A tryptophan on a strand of the target marks the site considered here, between a run of largely nonpolar strand residues and helices rich in charged side chains. The target is PhnG, a protein of the phosphonate C-P lyase system from Bacillota, and the binder is a helical miniprotein of 87 residues. All structures and outcomes are model predictions, and experiments might show otherwise.

Target sequence: MNEEHLRTILHRVNNGILSQLARSVLAASPEVRVIKPPQVGLVMMQARETVENEPFNLGEVLVTECTVALGEATGWGCCLGDDPERAYHLAVLDLALHLGVGPVDGIRAALLAEEERILREDGAEFANIARSRVQFEVLG

Starting binder: NFLEEFFEKLLASIYKEARDRMKRIKAKDEEEIEKYLKKMKEDALKHAEKMFNDEEFNKRPIKDQIADIIIELLYIAQKYEMKAANQ

Modelled complex:
């Protein structure tokens, strides 16, 4: 599983599992430093969705970014919304997976299990959309 | 299509912001900044081609497709900004 694939999974992992994995890394590597604390930024964009012939506008999308380091290596976390803890945990996991520090085999196994859940949810939502109308909410 | 248009608009916005940030740190002259921005754009376009042809991506709900695009472009931008700053 390559880094791009893992990053795709990471941003869809629920907060409970993400927190548990990030804490296991921090327990193994207490020297991890915060270089850029979680900061909320704003991404201005306009998006349209036409499945129901209803446009929607994202307008402003909040993102939270965090950067951590261990020695010379850095880890970068980013998530949609105002979620400082999630951005921090994502940065910690990004660092661990790049360096191979902490319980990385267990982390990879947990991410593969999460991928199976995500694919099941995507499949179920896809089937529901095919049978009924779905109105998408604007994301903030 | 909608996702391609969204990607192009977001990339243009991120490109402009990355240029402004690179100029503010004054890490490189204008020619080197444009060199990093060109590579950033090429990397983003290559990634988008792979993403839009990916079967798993195409089955995702549209809000998650949008999230993927946003996060990947921000990741690529921060990567090239760090390269420019470290030169």
């Amino acid at each position: 599983m390559n880094e791009e694939h893992l990053r795709t999974i990471l941003h869809r992992v629920n907060n409970g599992i993400l927190s548990q994995l990030a804490r296991s890394v921090l327990a193994a590597s207490p020297e991890v430093r915060v270089i850029k604390p979680p900061q909320v930024g704003l991404v201005m964009m306009q998006a349209r969705e036409t499945v129901e012939n209803e446009p929607f506008n994202l307008g402003e999308v909040l993102v939270t970014e965090c950067t951590v380091a261990l020695g010379e290596a850095t880890g970068w976390g980013c998530c949609l919304g105002d979620d400082p803890e999630r951005a921090y945990h994502l940065a910690v996991l990004d660092l661990a997976l790049h360096l191979g520090v902490g319980p990385v085999d267990g982390i990879r196994a947990a991410l593969l299990a999460e991928e199976e859940r995500i694919l099941r949810e995507d499949g179920a939502e896809f089937a529901n959309i095919a049978r009924s109308r779905v109105q998408f909410e604007v994301l903030g | 299509n909608f996702l391609e248009e969204f990607f192009e608009k977001l990339l243009a916005s991120i490109y402009k912001e990355a240029r402004d940030r690179m100029k503010r740190i004054k890490a490189k002259d204008e020619e080197e900044i444009e060199k990093y921005l060109k590579k950033m754009k090429e990397d983003a376009l290559k990634h988008a081609e792979k993403m839009f042809n990916d079967e798993e991506f195409n089955k995702r709900p549209i809000k998650d497709q949008i999230a993927d695009i946003i996060i990947e472009l921000l990741y690529i931008a921060q990567k090239y900004e760090m390269k420019a700053a470290n030169q």

The binder's fourth helix lies across target Trp76, Leu80 and His11. Each variant is made from the best design so far, called the working design. Substituted residues are always the binder's, and the partners they touch are the target's.

In E17R + D68T, the original Glu17 has no steady partner and Asp68 grazes Thr8. The variant is predicted to outperform the start and becomes the working design. The binder shifts, Arg17 and binder Arg21 form salt bridges with target Glu65, and Thr68 brushes His11. Turning an acid into a base near Glu65 plausibly helps, though the substitutions are not separated.

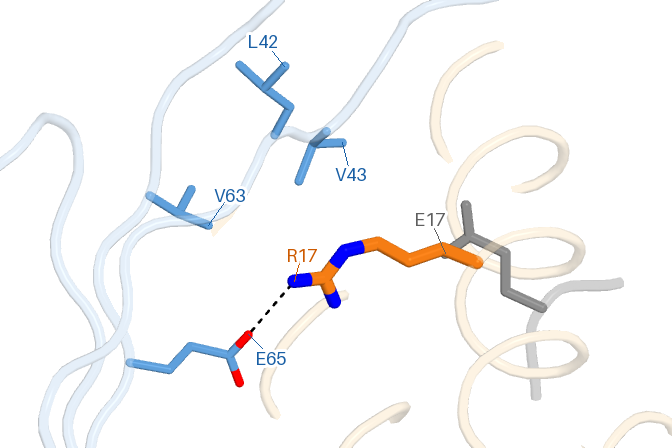
E17R beside target Val43 and Glu65, with the old side chain gray, the new one orange and target residues blue. Only one of the repeated predictions is pictured each time, with dashes for its possible hydrogen bonds; the discussion ignores those that don't recur across predictions.

I71V + E72D shortens Ile71, which rests on Cys78 and Cys79, and Glu72, which pairs with Arg7. The change is predicted to hurt binding. In a shifted pose, Val71 meets His11 and Leu80 instead, while Asp72 is apparently too short to keep the salt bridge.

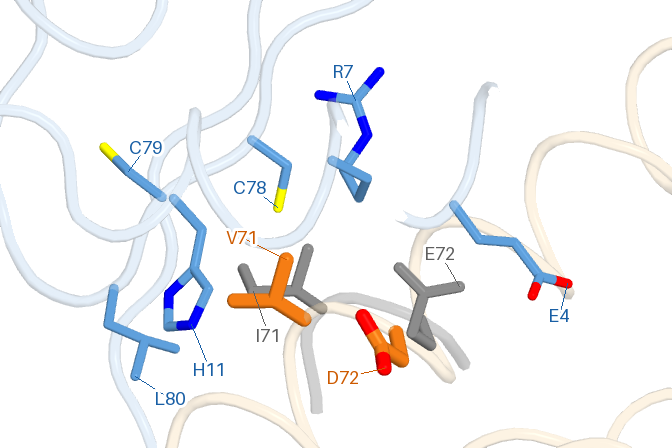
I71V + E72D near target Arg7, His11, Cys78 and Cys79.

R17Y + Y75L replaces the arginine paired with Glu65 and a tyrosine that lies against Arg7 and Trp76 and hydrogen-bonds to Glu3. The variant gives a large loss in predicted affinity. It cannot be placed reliably on the target, perhaps because both a charge pair and an aromatic contact are removed.

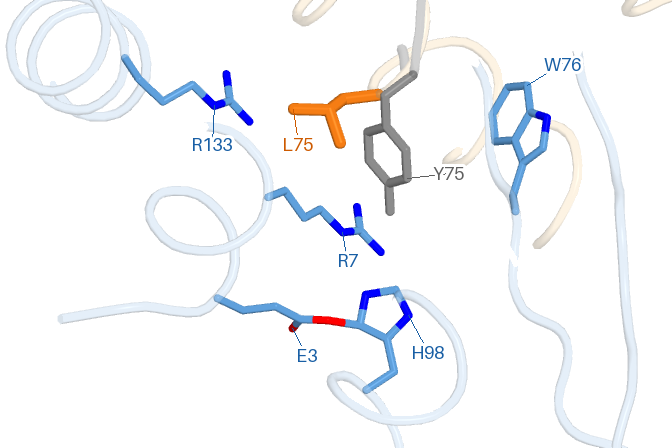
Y75L near target Glu3, Arg7 and Trp76.

I70Y + Y75E alters the same tyrosine along with Ile70, which touches Val61 and Leu80. This set is predicted to fall far below the working design, and its position is uncertain. Tyrosine may crowd position 70, while glutamate offers Trp76 no ring to lean on.

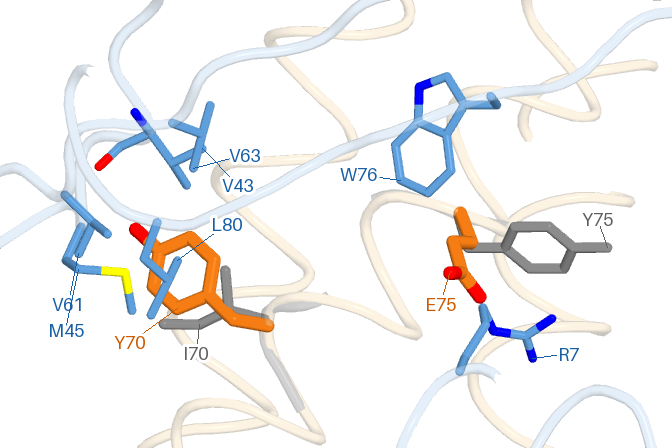
I70Y + Y75E laid onto the earlier pose, near target Val61, Trp76 and Leu80.

P61S + E72R exchanges Pro61, which rests on Asp122 and Glu125, and reverses the charge facing Arg7. The change weakens predicted binding. Ser61 finds no lasting partner, and Arg72 hydrogen-bonds to Thr8 in place of the salt bridge. As with aspartate, losing that pairing is a possible cost.

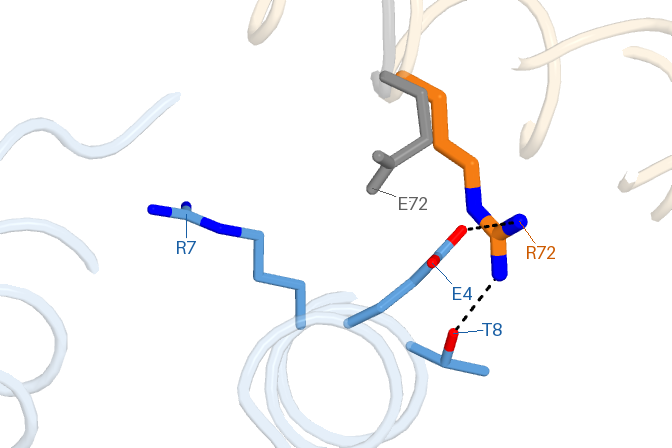
E72R near target Glu4, Arg7 and Thr8.

I71L + Q78N concerns Ile71, on the two cysteines, and Gln78, on Trp76. The variant gains predicted affinity and is carried forward. Leu71 reaches His11 and Leu80 while keeping both cysteines, and Asn78 adds a hydrogen bond to Trp76. Leucine, which branches farther from the backbone, may fill this spot better, although either substitution could be responsible.

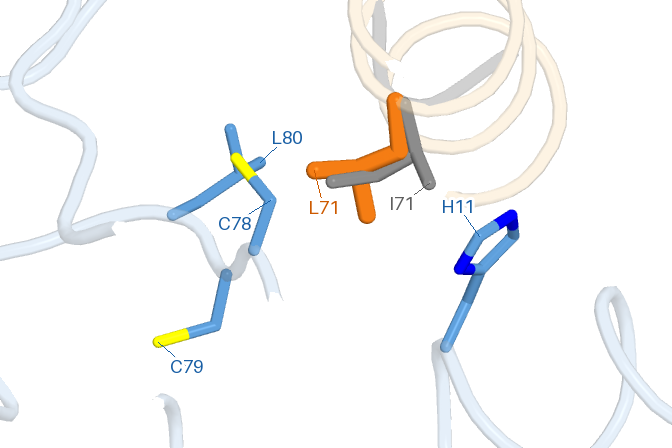
I71L among target His11, Cys78, Cys79 and Leu80.

R17L + K50L + I66V replaces Arg17, which contacts Val43 and Glu65, Lys50, which pairs with Glu4, and Ile66, which touches Phe136. The set is predicted to underperform the working design by a wide margin. Val66 keeps its contact, but neither leucine engages the target, so the lost salt bridges are the likeliest cause.

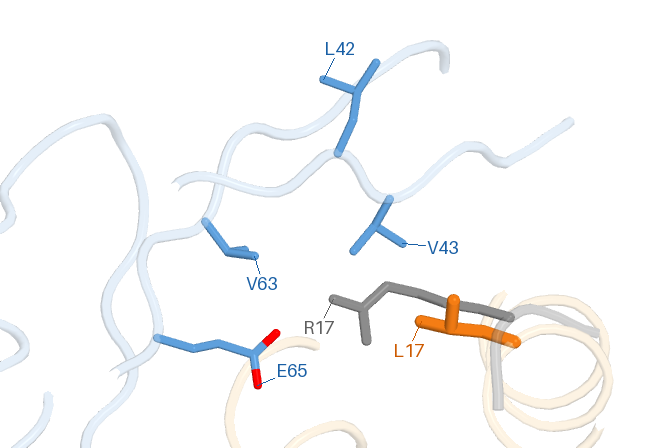
R17L near target Val43 and Glu65.

In F6A + K9R, the outgoing Phe6 lies on Met45 and Phe136, while Lys9 skims Gln46 and Arg48. The change is about neutral for predicted binding and is not kept. Ala6 loses contact, but Arg9 settles against Arg48 and binder Ile14 against target Val43, which may compensate.

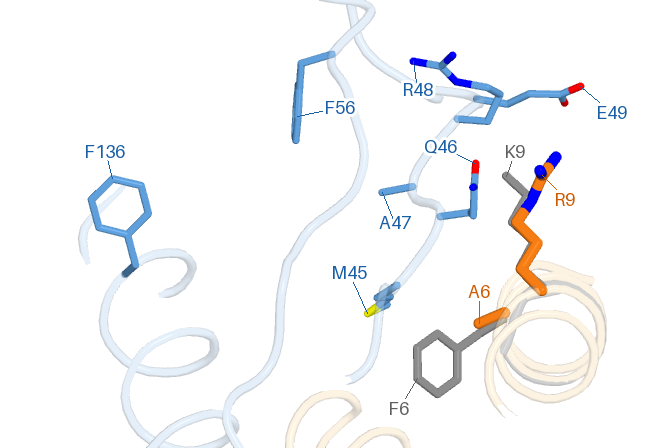
F6A + K9R near target Met45, Arg48 and Phe136.

S13L + L71Q + Y75N removes the hydrogen bond from Ser13 to the backbone of Met44, together with Leu71 on the cysteines and Tyr75 on Arg7 and Trp76. Predicted affinity drops sharply, and no dependable binding arrangement emerges. Polar amides probably serve poorly where the leucine and the ring were packed.

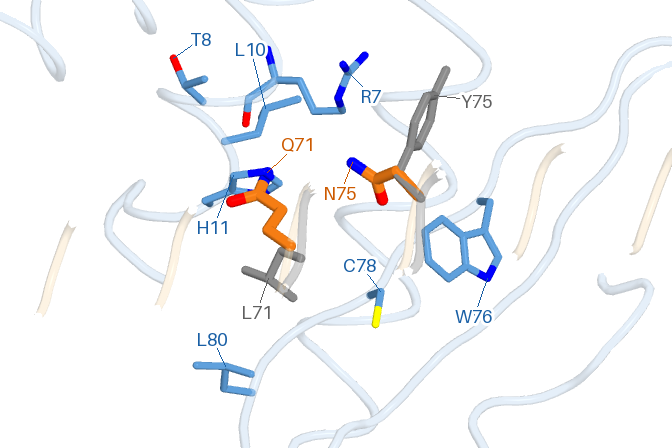
L71Q + Y75N laid onto the earlier pose, near target His11, Trp76 and Cys78.

D43E + E56F + R60S changes Asp43 and Glu56, neither steadily in contact, and Arg60, which only grazes Thr8. The set is predicted to outperform the working design and replaces it. The binder moves, and its new Phe56 nestles among target Thr8, Ile9, Arg12, Glu115, Ile118 and Leu119. Ser60 hydrogen-bonds to Arg12, while Glu43 stays free. Burying a ring between these helices seems the main benefit, and the gain comes even though binder Arg17 loses its salt bridge.

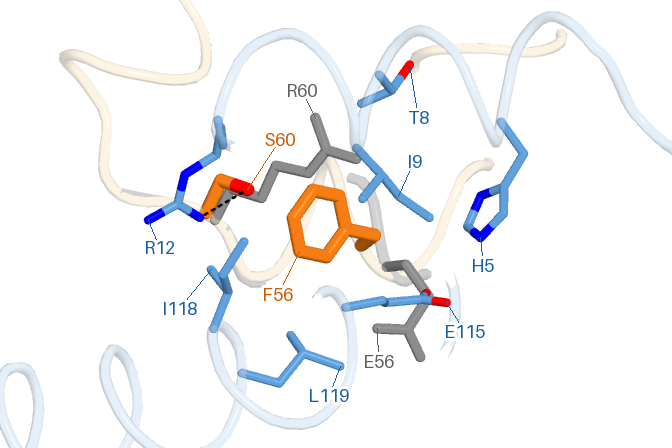
E56F + R60S, with the old binder laid onto the new pose, near target Ile9, Arg12, Ile118 and Leu119.

H47L + K50R alters two neighbors of target Glu4: His47 leans on it and Lys50 forms a salt bridge with it. The change is predicted to hurt binding badly, and the complex is poorly defined. Arginine preserves the charge, so a nonpolar leucine beside the acid is the more suspect substitution.

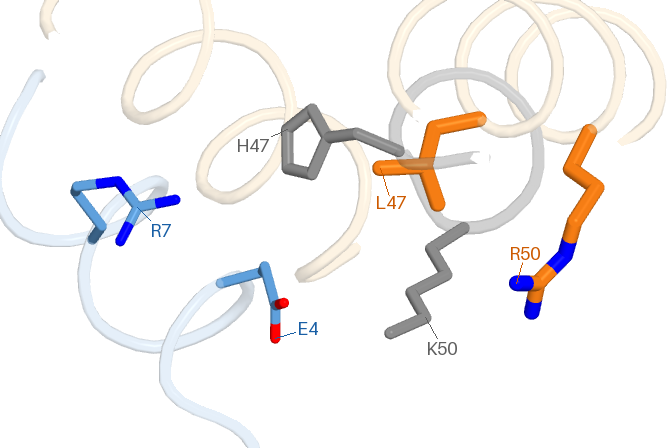
H47L + K50R laid onto the earlier pose, near target Glu4 and Arg7.

H47L + K59A + Q65K combines that histidine substitution with changes to Lys59, which lies on Leu119, and Gln65, which has no steady partner. The variant shows a large predicted affinity loss, again without a trustworthy placement. The shared leucine is a plausible cause.

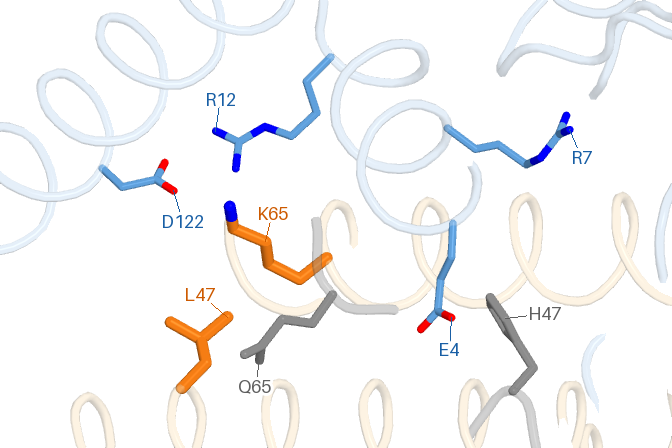
H47L + Q65K near target Glu4, Arg7, Arg12 and Asp122.

D54E + T68V + L71I modifies Asp54, hydrogen-bonded to His5, Thr68, which brushes Thr8 and His11, and Leu71 on the cysteines. The set ranks far below the working design in predicted binding. Glu54 and Val68 keep their predecessors' contacts, but Ile71 loses Cys78, and binder Ile62 leaves target Val51. This fits a preference for leucine at 71, though such small differences hardly explain the size of the loss.

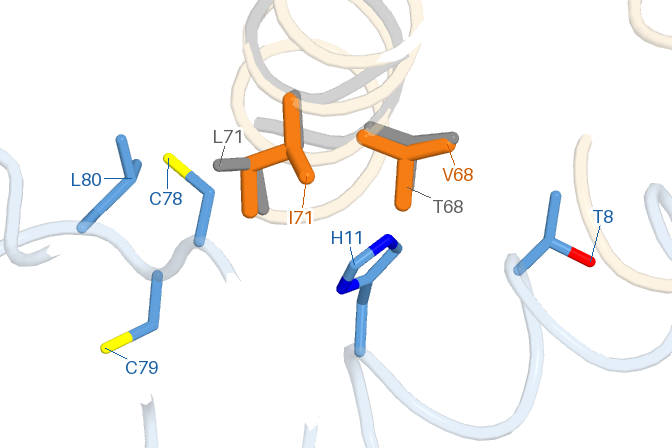
T68V + L71I near target Thr8, His11 and Cys78.

E31K + K59A reverses the charge of Glu31, which makes no steady contact, and trims Lys59 on Leu119. The change leaves predicted binding about level, and the working design stands. Lys31 remains free and Ala59 only skims Leu119 and Asp122, suggesting that the lysine at 59 contributes little.

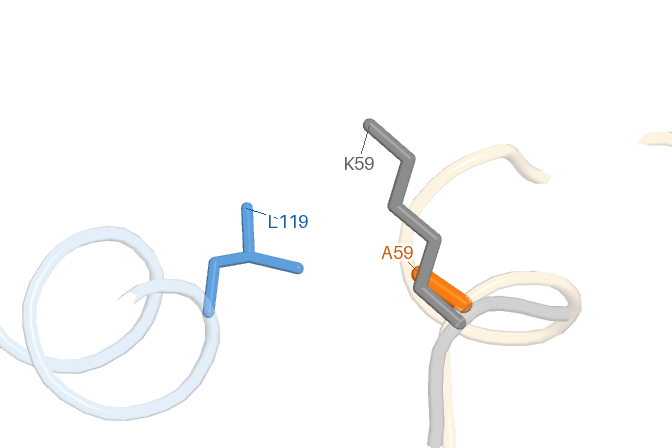
K59A beside target Leu119.

H47L + Q65K again replaces the histidine on Glu4 and the unengaged glutamine, this time keeping Lys59. Predicted affinity falls steeply, and the binder has no reliable position. H47L is common to three such losses, although it is never tested alone and Q65K may contribute.

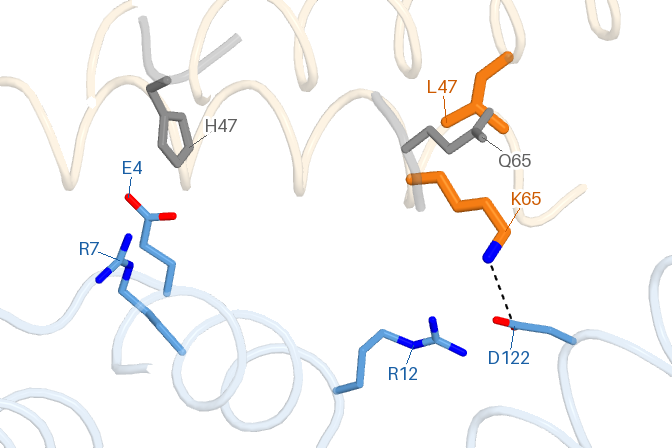
H47L + Q65K with target Glu4, Arg7, Arg12 and Asp122.

S13A + A44S + K50R changes Ser13, now in only glancing contact with Met44, Met45 and Gln46, the unengaged Ala44, and Lys50 at Glu4. The set is predicted roughly to match the working design and is not adopted. Ala13 rests on Met45, Ser44 stays free, and Arg50 keeps the salt bridge, while binder His47 gains a hydrogen bond to target Glu4. Tolerance of arginine here further implicates H47L in the earlier losses.

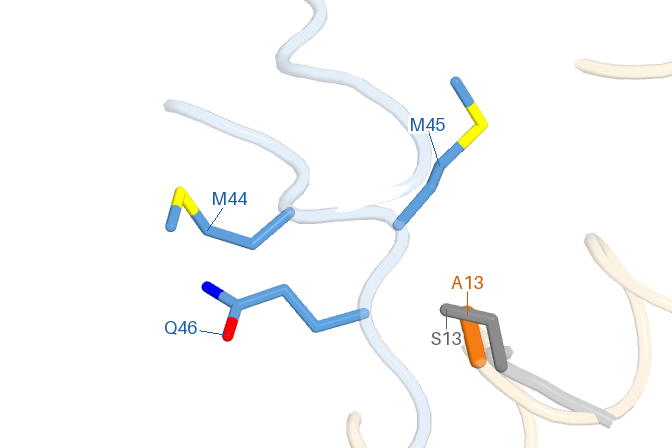
S13A near target Met44, Met45 and Gln46.

L71F + L74M replaces Leu71, on His11, the cysteines and Leu80, and Leu74, on Val43 and Trp76. The change is predicted to weaken binding greatly. Yet Phe71 keeps the same partners, and Met74 also reaches Val63, Glu65 and Cys78. The new side chains may push the binder out of place, since binder Asp54 and Ile62 lose target His5 and Val51.

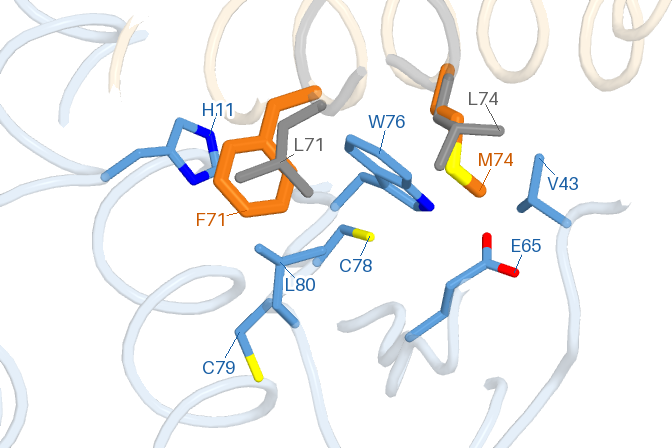
L71F + L74M near target His11, Val43, Trp76 and Cys78.

The best design overall therefore carries E17R + D68T, I71L + Q78N and D43E + E56F + R60S. It is predicted to bind far better than the start, with a confidently modelled interface.

Final binder: NFLEEFFEKLLASIYKRARDRMKRIKAKDEEEIEKYLKKMKEEALKHAEKMFNDEFFNKSPIKDQIATIILELLYIANKYEMKAANQ

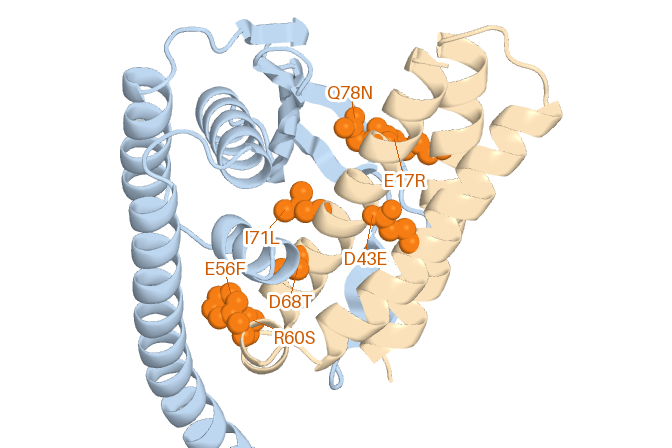
The final complex, with the target pale blue, the binder pale orange and side chains that differ from the start as orange spheres.

The predictions favor a binder that covers both the target's strands and its neighboring helices. On the fourth helix, they favor leucine at 71 against target His11, Cys78, Cys79 and Leu80, with Ile70 and Leu74 on the adjacent nonpolar surface and Asn78 at target Trp76. Tyrosine is preferred at 75, where it lies on target Arg7 and Trp76 and, in the final model, hydrogen-bonds to Asp94 and His98. An aromatic ring at binder position 56 suits the pocket by target Ile9, Ile118 and Leu119, with a small polar residue at 60 facing Arg12.

Around this core, the models favor glutamate at 72 for target Arg7, and histidine at 47 with lysine or arginine at 50 for target Glu4. Arginine is worth keeping at 17, although it ends up on target Val43 without its salt bridge. The substitutions to avoid are leucine at 47, a nonaromatic residue at 75, a smaller, bulkier or polar replacement for Leu71, and the removal of charges that pair with the target. Since every variant combines substitutions, these preferences for individual positions remain inferences.